The binder covers a patch of the probable endolytic peptidoglycan transglycosylase RlpA built from short helical stretches, a strand and several loops. Aromatic rings, prolines and glycines make up much of this surface, with aliphatic and basic side chains alongside. Structures and outcomes here are all computed, and no affinity has been measured.

Target sequence: MRRIFLISALIFLASCAPGGHQWVEYGIASWYGPGFHGRRTASGEVFDMYKLTAAHNHLPFGTIVEVTNLENGKKVTVRINDRGPHKRGRIIDLSYRAAQKIGLIGPGLARVRVRVLKWGKRP

Starting binder, 64 residues: EIDLDKMYEKFLKRGGKISKEEFIKIAKKWIKELLEVDPKISPELLEKAFINWILNWDEDRKQQ

Here is the predicted structure of the unmutated complex.
């Protein structure tokens, strides 16, 4: 019952602490169409629809995020390598492979939670 | 076995705004490219995915 006394010892590692440091965003996810495969992303990386990557408007390139489809509970981990989407309420566009893993292909859109696991170093 | 005319009617019922000619052109290209990537996708999932995708197609980041 004395868990309160342990909390103060852990806060000094906030930027590196496992599971506790949360940039978290809620919004709508979509996925890339097939016509983007082989094109350069905003990071300069060639878009490969089989890789676990995503577009986000603000997160640094190289940032690793967990995307949870709130409609089915499925999760996928992706790396941010592109910019977009540009429509209100949409926060992330997933590669084809990432969208498959969270059951997004058919619906096309889903409510998601995006949680940063590791910050990228690129702007 | 994919009926592009029937798909266009579903698209219109859901508020789609592009011409039938443009829709069919986009559909043929999109479906061909997706089947190259995922040849085992069921026709039912492919139709659902395309209709939902084309309704959202007007996003700036995607060109077809």
């Amino acid at each position: 019952m004395r868990r309160i006394f342990l909390i103060s010892a852990l806060i000094f590692l906030a930027s590196c602490a496992p599971g506790g440091h949360q940039w978290v965003e809620y919004g709508i996810a979509s996925w890339y169409g097939p016509g983007f495969h082989g094109r350069r992303t905003a990071s300069g990386e060639v878009f490969d629809m089989y890789k676990l990557t995503a577009a986000h408007n603000h997160l640094p390139f190289g940032t690793i995020v967990e995307v949870t489809n709130l409609e089915n509970g499925k999760k996928v981990t992706v790396r941010i390598n592109d910019r977009g989407p540009h429509k209100r309420g949409r926060i992330i566009d997933l590669s084809y492979r990432a969208a498959q893993k969270i059951g997004l292909i058919g619906p096309g859109l889903a409510r998601v939670r995006v949680r940063v696991l590791k910050w990228g170093k690129r702007p | 076995e994919i009926d592009l005319d029937k798909m266009y009617e579903k698209f219109l019922k859901r508020g789609g705004k592009i011409s039938k000619e443009e829709f069919i052109k986009i559909a043929k290209k999109w479906i061909k490219e997706l089947l190259e990537v995922d040849p085992k996708i069921s026709p039912e999932l492919l139709e659902k995915a395309f209709i939902n995708w084309i309704l959202n197609w007007d996003e700036d980041r995607k060109q077809q």

At the start, the binder's second helix lies against the target's Trp31, Pro34, Met49, Tyr50 and Tyr96, while its third helix runs past the target's Ile105 to Leu109. Each variant is made from, and compared with, the best design so far, called the incumbent. All edits are in the binder.

The first variant combines L34Q, E36K and D38E, and is predicted to bind far more weakly. No reliable pose emerges. In the incumbent, Leu34 in helix 2 rests against the target's Pro34 and Tyr96, Glu36 only grazes Tyr50, and Asp38 in the following loop hydrogen-bonds to Tyr96. A polar amide at a hydrophobic contact could be costly, as could a longer reach for the carboxylate, but the three edits cannot be separated.

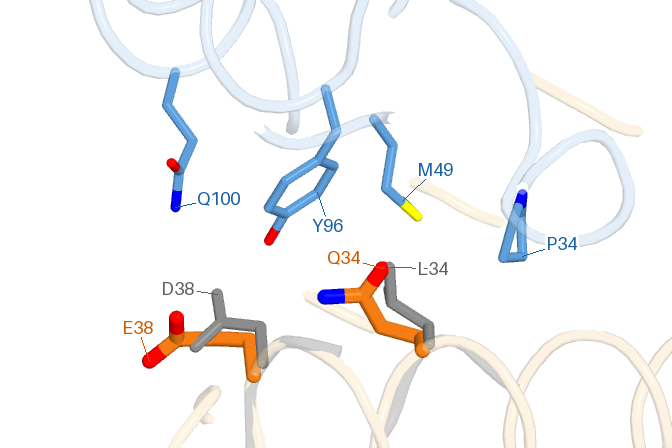
L34Q and D38E, laid onto the earlier design's pose near target Pro34, Met49, Tyr96 and Gln100, with old side chains gray, new ones orange and target residues blue. These views use one predicted model apiece and draw its polar contacts as dashes; some don't hold up in repeat predictions, and the text doesn't count them.

With V37I and N56Q, the modelled interaction gets stronger. Val37 in helix 2 touched the target's Met49 and Tyr50. Ile37 keeps Met49 and the backbone hydrogen bond to Tyr50, and now reaches Pro34 and Tyr96. In helix 3, Gln56 meets the target's Leu109 as Asn56 did. The larger isoleucine may fill the hydrophobic patch better, though the pose also shifts and neither edit is tested alone. Both are carried forward.

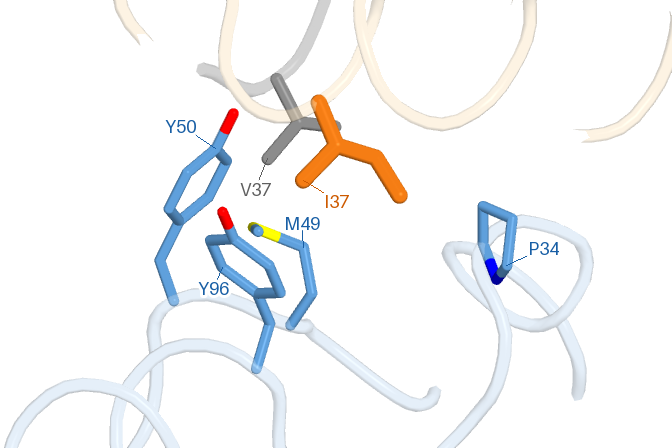
V37I beside target Pro34, Met49, Tyr50 and Tyr96.

Pairing A27G with W57E leaves predicted binding about the same. Position 27 in helix 2 has no lasting contact with the target as either residue. Trp57 in helix 3 had none either, while Glu57 forms a salt bridge with the target's Lys87. The new ion pair brings no net gain, perhaps because water competes well for exposed charges. The incumbent stays.

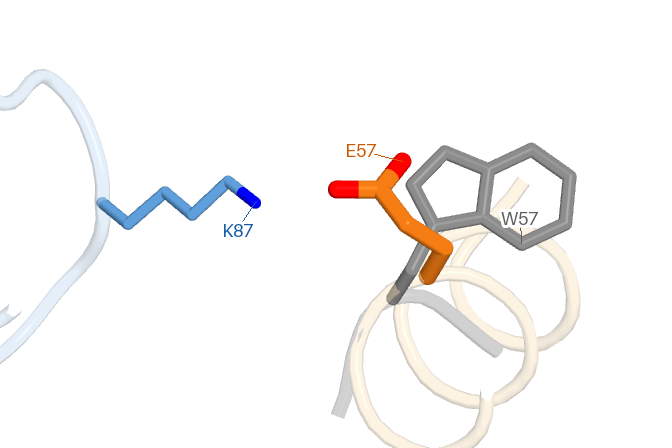
W57E with target Lys87.

I41E and K48R together make the modelled interaction much weaker. The variant cannot be placed on the target with confidence. Ile41, in the loop between helices 2 and 3, only brushed the target's Tyr96 and Ile105, and Lys48 in helix 3 lay against Gly106. A carboxylate near those hydrophobic groups may be unwelcome, or the bulkier arginine may fit poorly. Neither edit is kept.

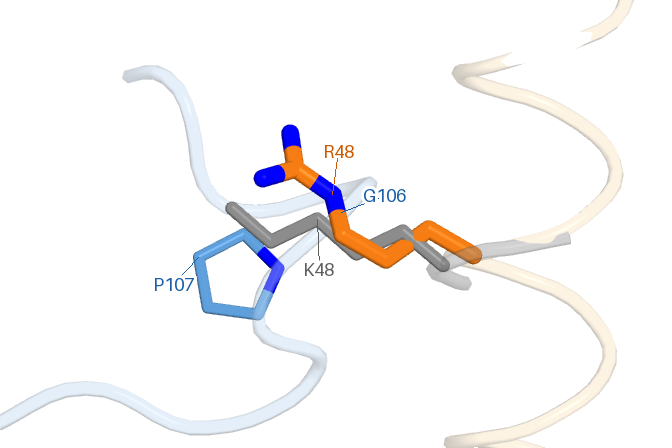
K48R near target Gly106 and Pro107.

The single edit W30R is predicted to bind more weakly. Trp30 in helix 2 sits against the target's Trp31 and Pro34, whereas Arg30 retains only Pro34. The binder's Leu34 also loses touch with the target's Tyr96. An indole offers a broad, largely nonpolar face to aromatic and proline rings, and a flexible, charged arginine seems a poor substitute. Trp30 stays.

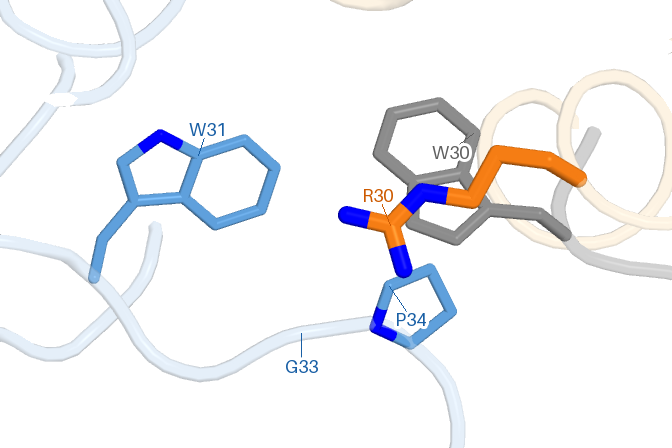
W30R next to target Trp31, Gly33 and Pro34.

Next come K17T, A27G and K48E, and the modelled interaction gets stronger. Position 17, in a loop, and position 27 remain out of steady contact with the target. Glu48 lies against the target's Gly106 just as Lys48 did, and the binder's Gln56 slips away from Leu109. These contacts do not explain the gain. Trading two lysines for a neutral and an acidic residue might suit a basic target, but no edit is isolated. All three pass into the new incumbent.

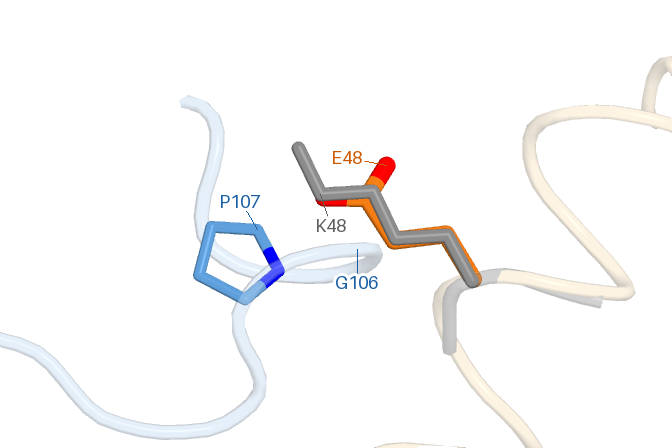
K48E near target Gly106 and Pro107.

K28E makes no appreciable difference to predicted binding. Position 28 is in helix 2, but neither lysine nor glutamate engages the target from there. A more negative binder is therefore not automatically favored, and any benefit from charge probably depends on where it sits. The edit is dropped.

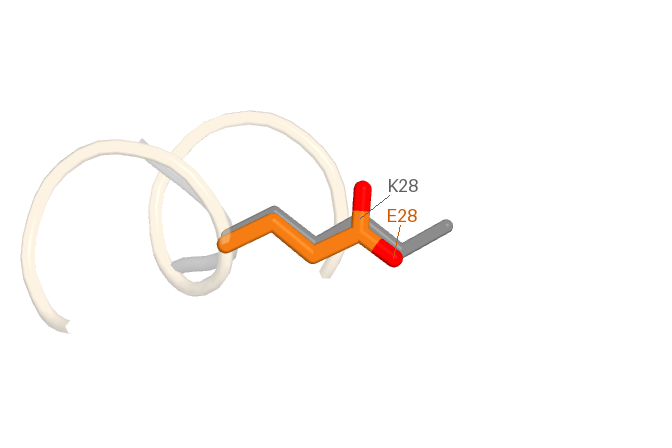
K28E, with no target residue close enough to be drawn.

After K13A, the modelled interaction is essentially unchanged. Lys13 in helix 1 has no persistent contact with the target, and neither does Ala13. This position appears to tolerate losing both its length and its charge, and the incumbent stands.

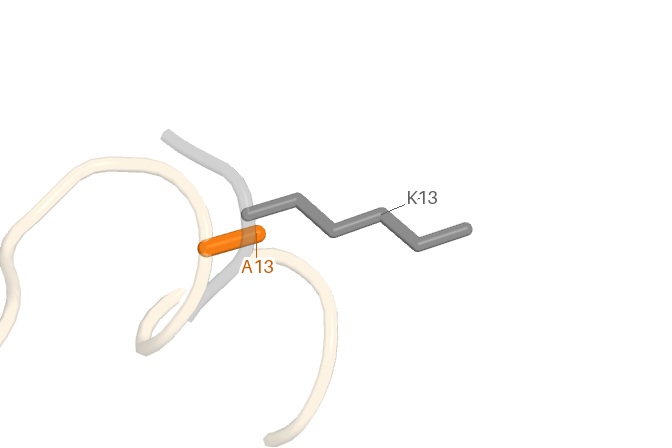
K13A, with no target residue within drawing distance.

The I37R variant is predicted to bind more tightly. Ile37 touched the target's Pro34, Met49 and Tyr96. Arg37 gives up Pro34 and Tyr96, keeps Met49 and reaches His37, while its backbone still hydrogen-bonds to Tyr50. No salt bridge appears, so the benefit may come from shape: a long aliphatic stem can lie along methionine, and a flat guanidinium can rest near a histidine ring while staying partly in water. Arg37 is carried forward.

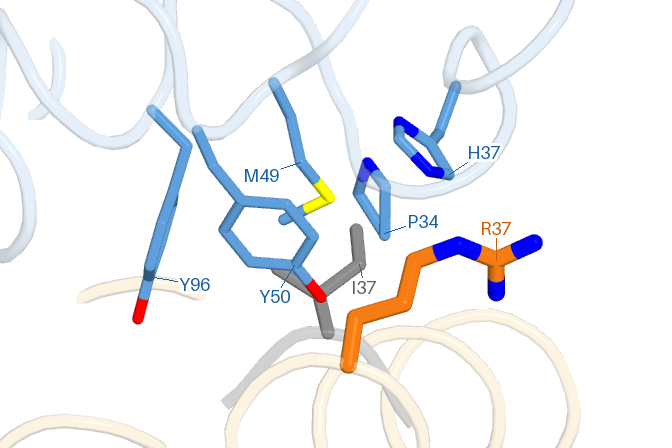
I37R among target Pro34, His37, Met49, Tyr50 and Tyr96.

Combining W30M with R37L weakens the modelled interaction sharply. Met30 keeps the target's Pro34 but loses Trp31, as Arg30 did. Leu37 holds Met49 and the backbone bond to Tyr50, but exchanges the target's His37 for Pro34. Elsewhere, the binder's Gln56 picks up a contact with Arg90, which does not make up the difference. Each edit removes a contact with a target ring, so both may contribute, and both are discarded.

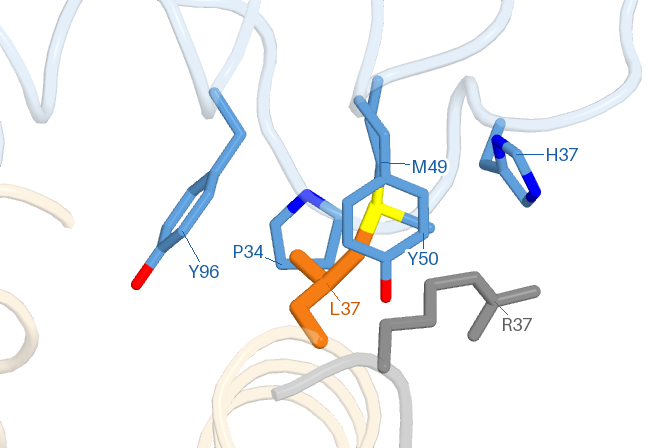
R37L among target Pro34, His37, Met49, Tyr50 and Tyr96.

A variant carrying D38Q and E48Q is predicted to bind much more weakly. In the incumbent, Asp38 now hydrogen-bonds to both Tyr96 and Gln100 on a target helix. Gln38 still touches Tyr96 but makes neither bond, while Gln48 keeps the contact with Gly106. Position 38 is the likelier cause, since a short carboxylate can accept hydrogen bonds in a geometry that a longer, neutral amide may miss. The pairing leaves that unproven, and the incumbent is retained.

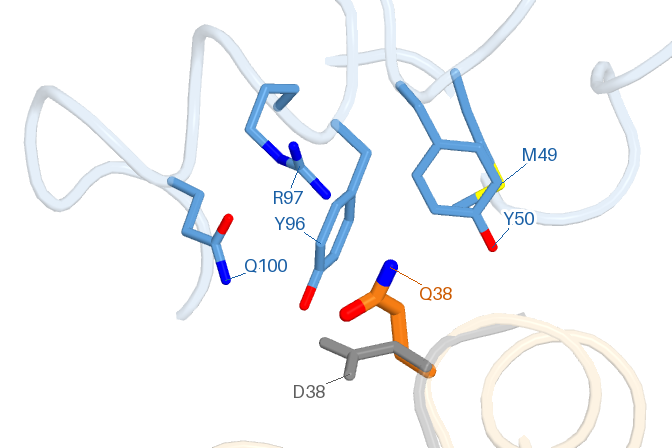
D38Q with target Met49, Tyr50, Tyr96, Arg97 and Gln100.

With L34A, D38F and E48S, the modelled interaction again gets far weaker. No dependable pose is found, so the new contacts are unknown. Alanine lacks the bulk that Leu34 set against the target's Pro34 and Tyr96, phenylalanine cannot reproduce the side-chain hydrogen bonds of Asp38, and serine shortens the residue beside Gly106. Any of these could matter, and none is kept.

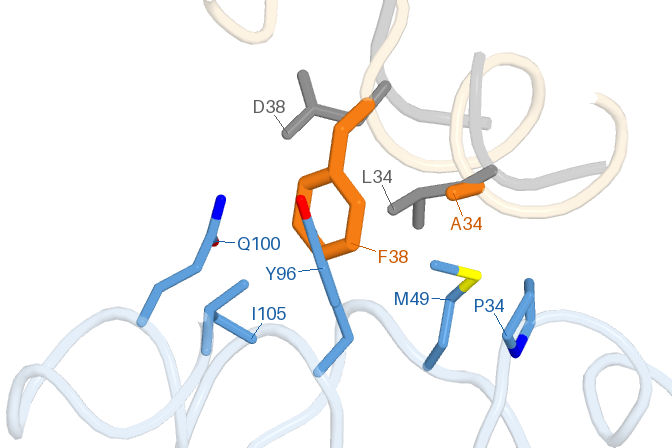
D38F and L34A, laid onto the earlier design's pose near target Pro34, Met49, Tyr96, Gln100 and Ile105.

R37W on its own gives weaker predicted binding. Trp37 keeps the target's His37, Met49 and the backbone bond to Tyr50, and spreads onto Gly33, Pro34 and Tyr96. In addition, the binder's Glu33 regains a hydrogen bond to the Gly35 backbone that it had at the start, and Leu34 reaches Trp31. The broader footprint does not explain the loss, though a rigid indole may be harder to accommodate than a flexible arginine. Arg37 remains.

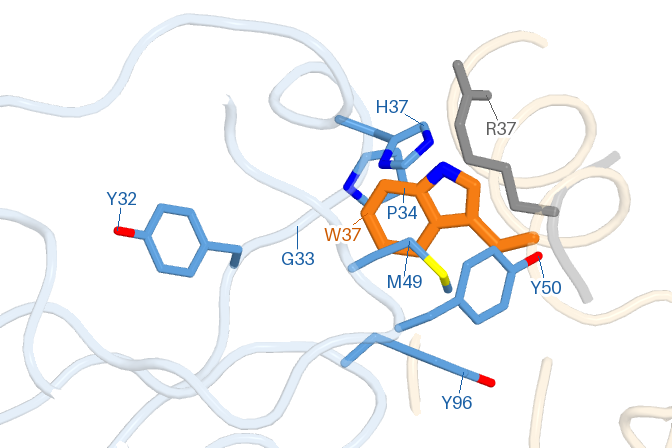
R37W surrounded by target Gly33, Pro34, His37, Met49, Tyr50 and Tyr96.

Predicted binding holds about level with E33D. Glu33 in helix 2 leans on the target's Pro34, and the shorter Asp33 does the same. The contact evidently does not need the extra methylene, so either acid seems to serve. The incumbent keeps its glutamate.

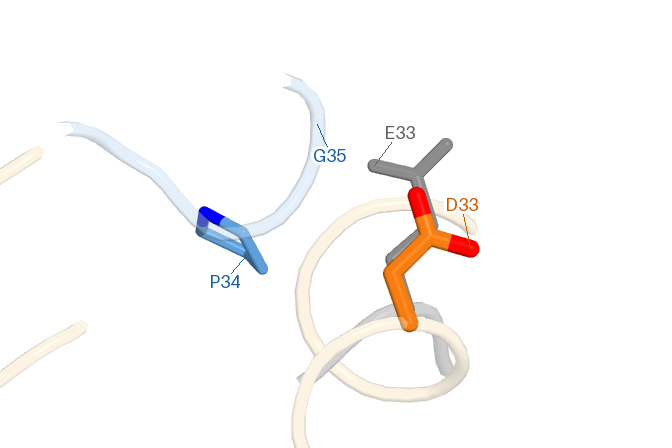
E33D beside target Pro34 and Gly35.

E48Q together with W57E leaves the modelled interaction much as it was. Gln48 stays against the target's Gly106, and Glu57 finds no steady partner this time, so its earlier salt bridge to Lys87 is not a dependable feature. Position 48 seems not to need a negative charge. This also points more firmly to D38Q as the source of the loss when it accompanied E48Q. Neither edit is adopted.

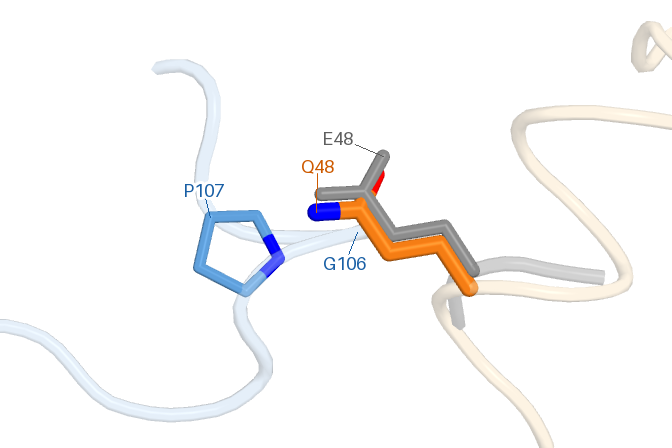
E48Q near target Gly106 and Pro107.

The E48P and A49P variant is predicted to bind far more weakly. It yields no trustworthy pose. Glu48 and Ala49 are neighbors in helix 3, touching the target's Gly106 and Ile105 respectively. Proline has no backbone amide hydrogen to donate, and two in succession probably distort the helix that presents these residues to the target loop. The incumbent is unchanged.

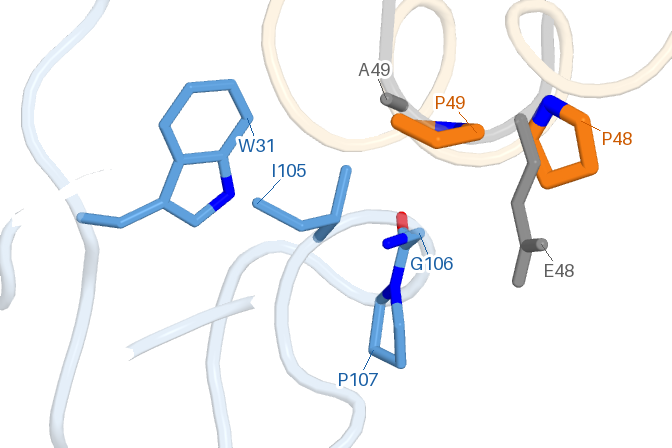
A49P and E48P, laid onto the earlier design's pose near target Trp31, Ile105, Gly106 and Pro107.

L34F with Q56E makes the modelled interaction a great deal weaker. Phe34 keeps the target's Pro34 and Tyr96 and adds Trp31 and Ile105. Glu56 forms a salt bridge with Arg90 and touches Leu109, a contact that Gln56 has recovered in the incumbent. However, the binder's Asp38 loses its hydrogen bond to Gln100. The larger ring may nudge the neighboring loop out of position, although Glu56 cannot be excluded as a cause. Both edits are dropped.

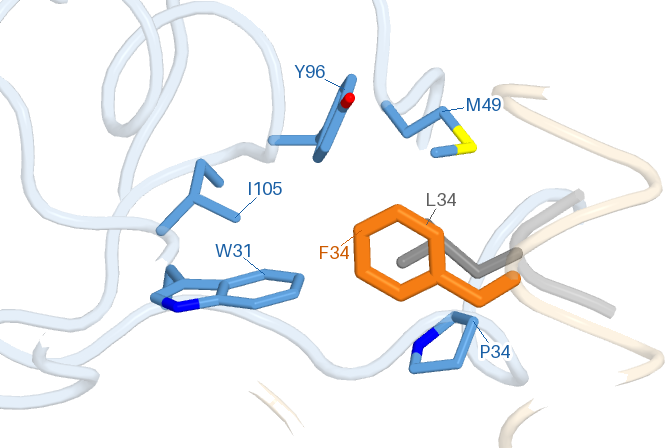
L34F among target Trp31, Pro34, Met49, Tyr96 and Ile105.

The best design overall is the incumbent established by I37R. It differs from the start by K17T, A27G, V37R, K48E and N56Q, has a confidently modelled interface, and is predicted to bind far more tightly than the starting binder.

Final binder: EIDLDKMYEKFLKRGGTISKEEFIKIGKKWIKELLERDPKISPELLEEAFINWILQWDEDRKQQ

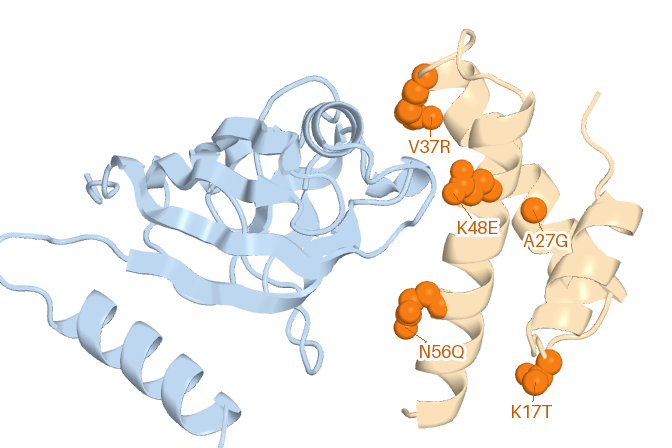
The whole final complex, with the target pale blue, the binder pale orange and side chains that differ from the start as orange spheres.

For this target, the predictions favor a binder anchored by helix 2 and the loop after it. Position 30 does best as tryptophan, against the target's Trp31 and Pro34. Position 34 suits a medium-sized hydrophobe, leucine, against Pro34 and Tyr96, and position 38 suits a short carboxylate that hydrogen-bonds to Tyr96 and Gln100. Every variant altering Leu34 or Asp38 is predicted to bind much more weakly, though each also carries other edits. At position 37, arginine is preferred to isoleucine or tryptophan, reaching the target's His37 and Met49 while its backbone bonds to Tyr50.

Helix 3 supplies the rest of the modelled interface. The binder's Leu45 and Ala49 meet the target's Ile105, Asn52 hydrogen-bonds to the Gly106 backbone and touches Pro107, Gln56 meets Leu109, and Asp60 forms salt bridges with Lys87 and Arg90. Of these, Leu45, Asn52 and Asp60 are never varied, so their importance is untested. Position 48 appears to accept glutamate or glutamine and position 33 either acid, while positions 13, 28 and 57 tolerate the changes tried.

The predictions argue against replacing Trp30, giving up the hydrogen bonds of Asp38, or putting prolines into helix 3. They also caution against adding bulk or salt bridges merely to gain contacts, since a wider footprint here can come with weaker predicted binding.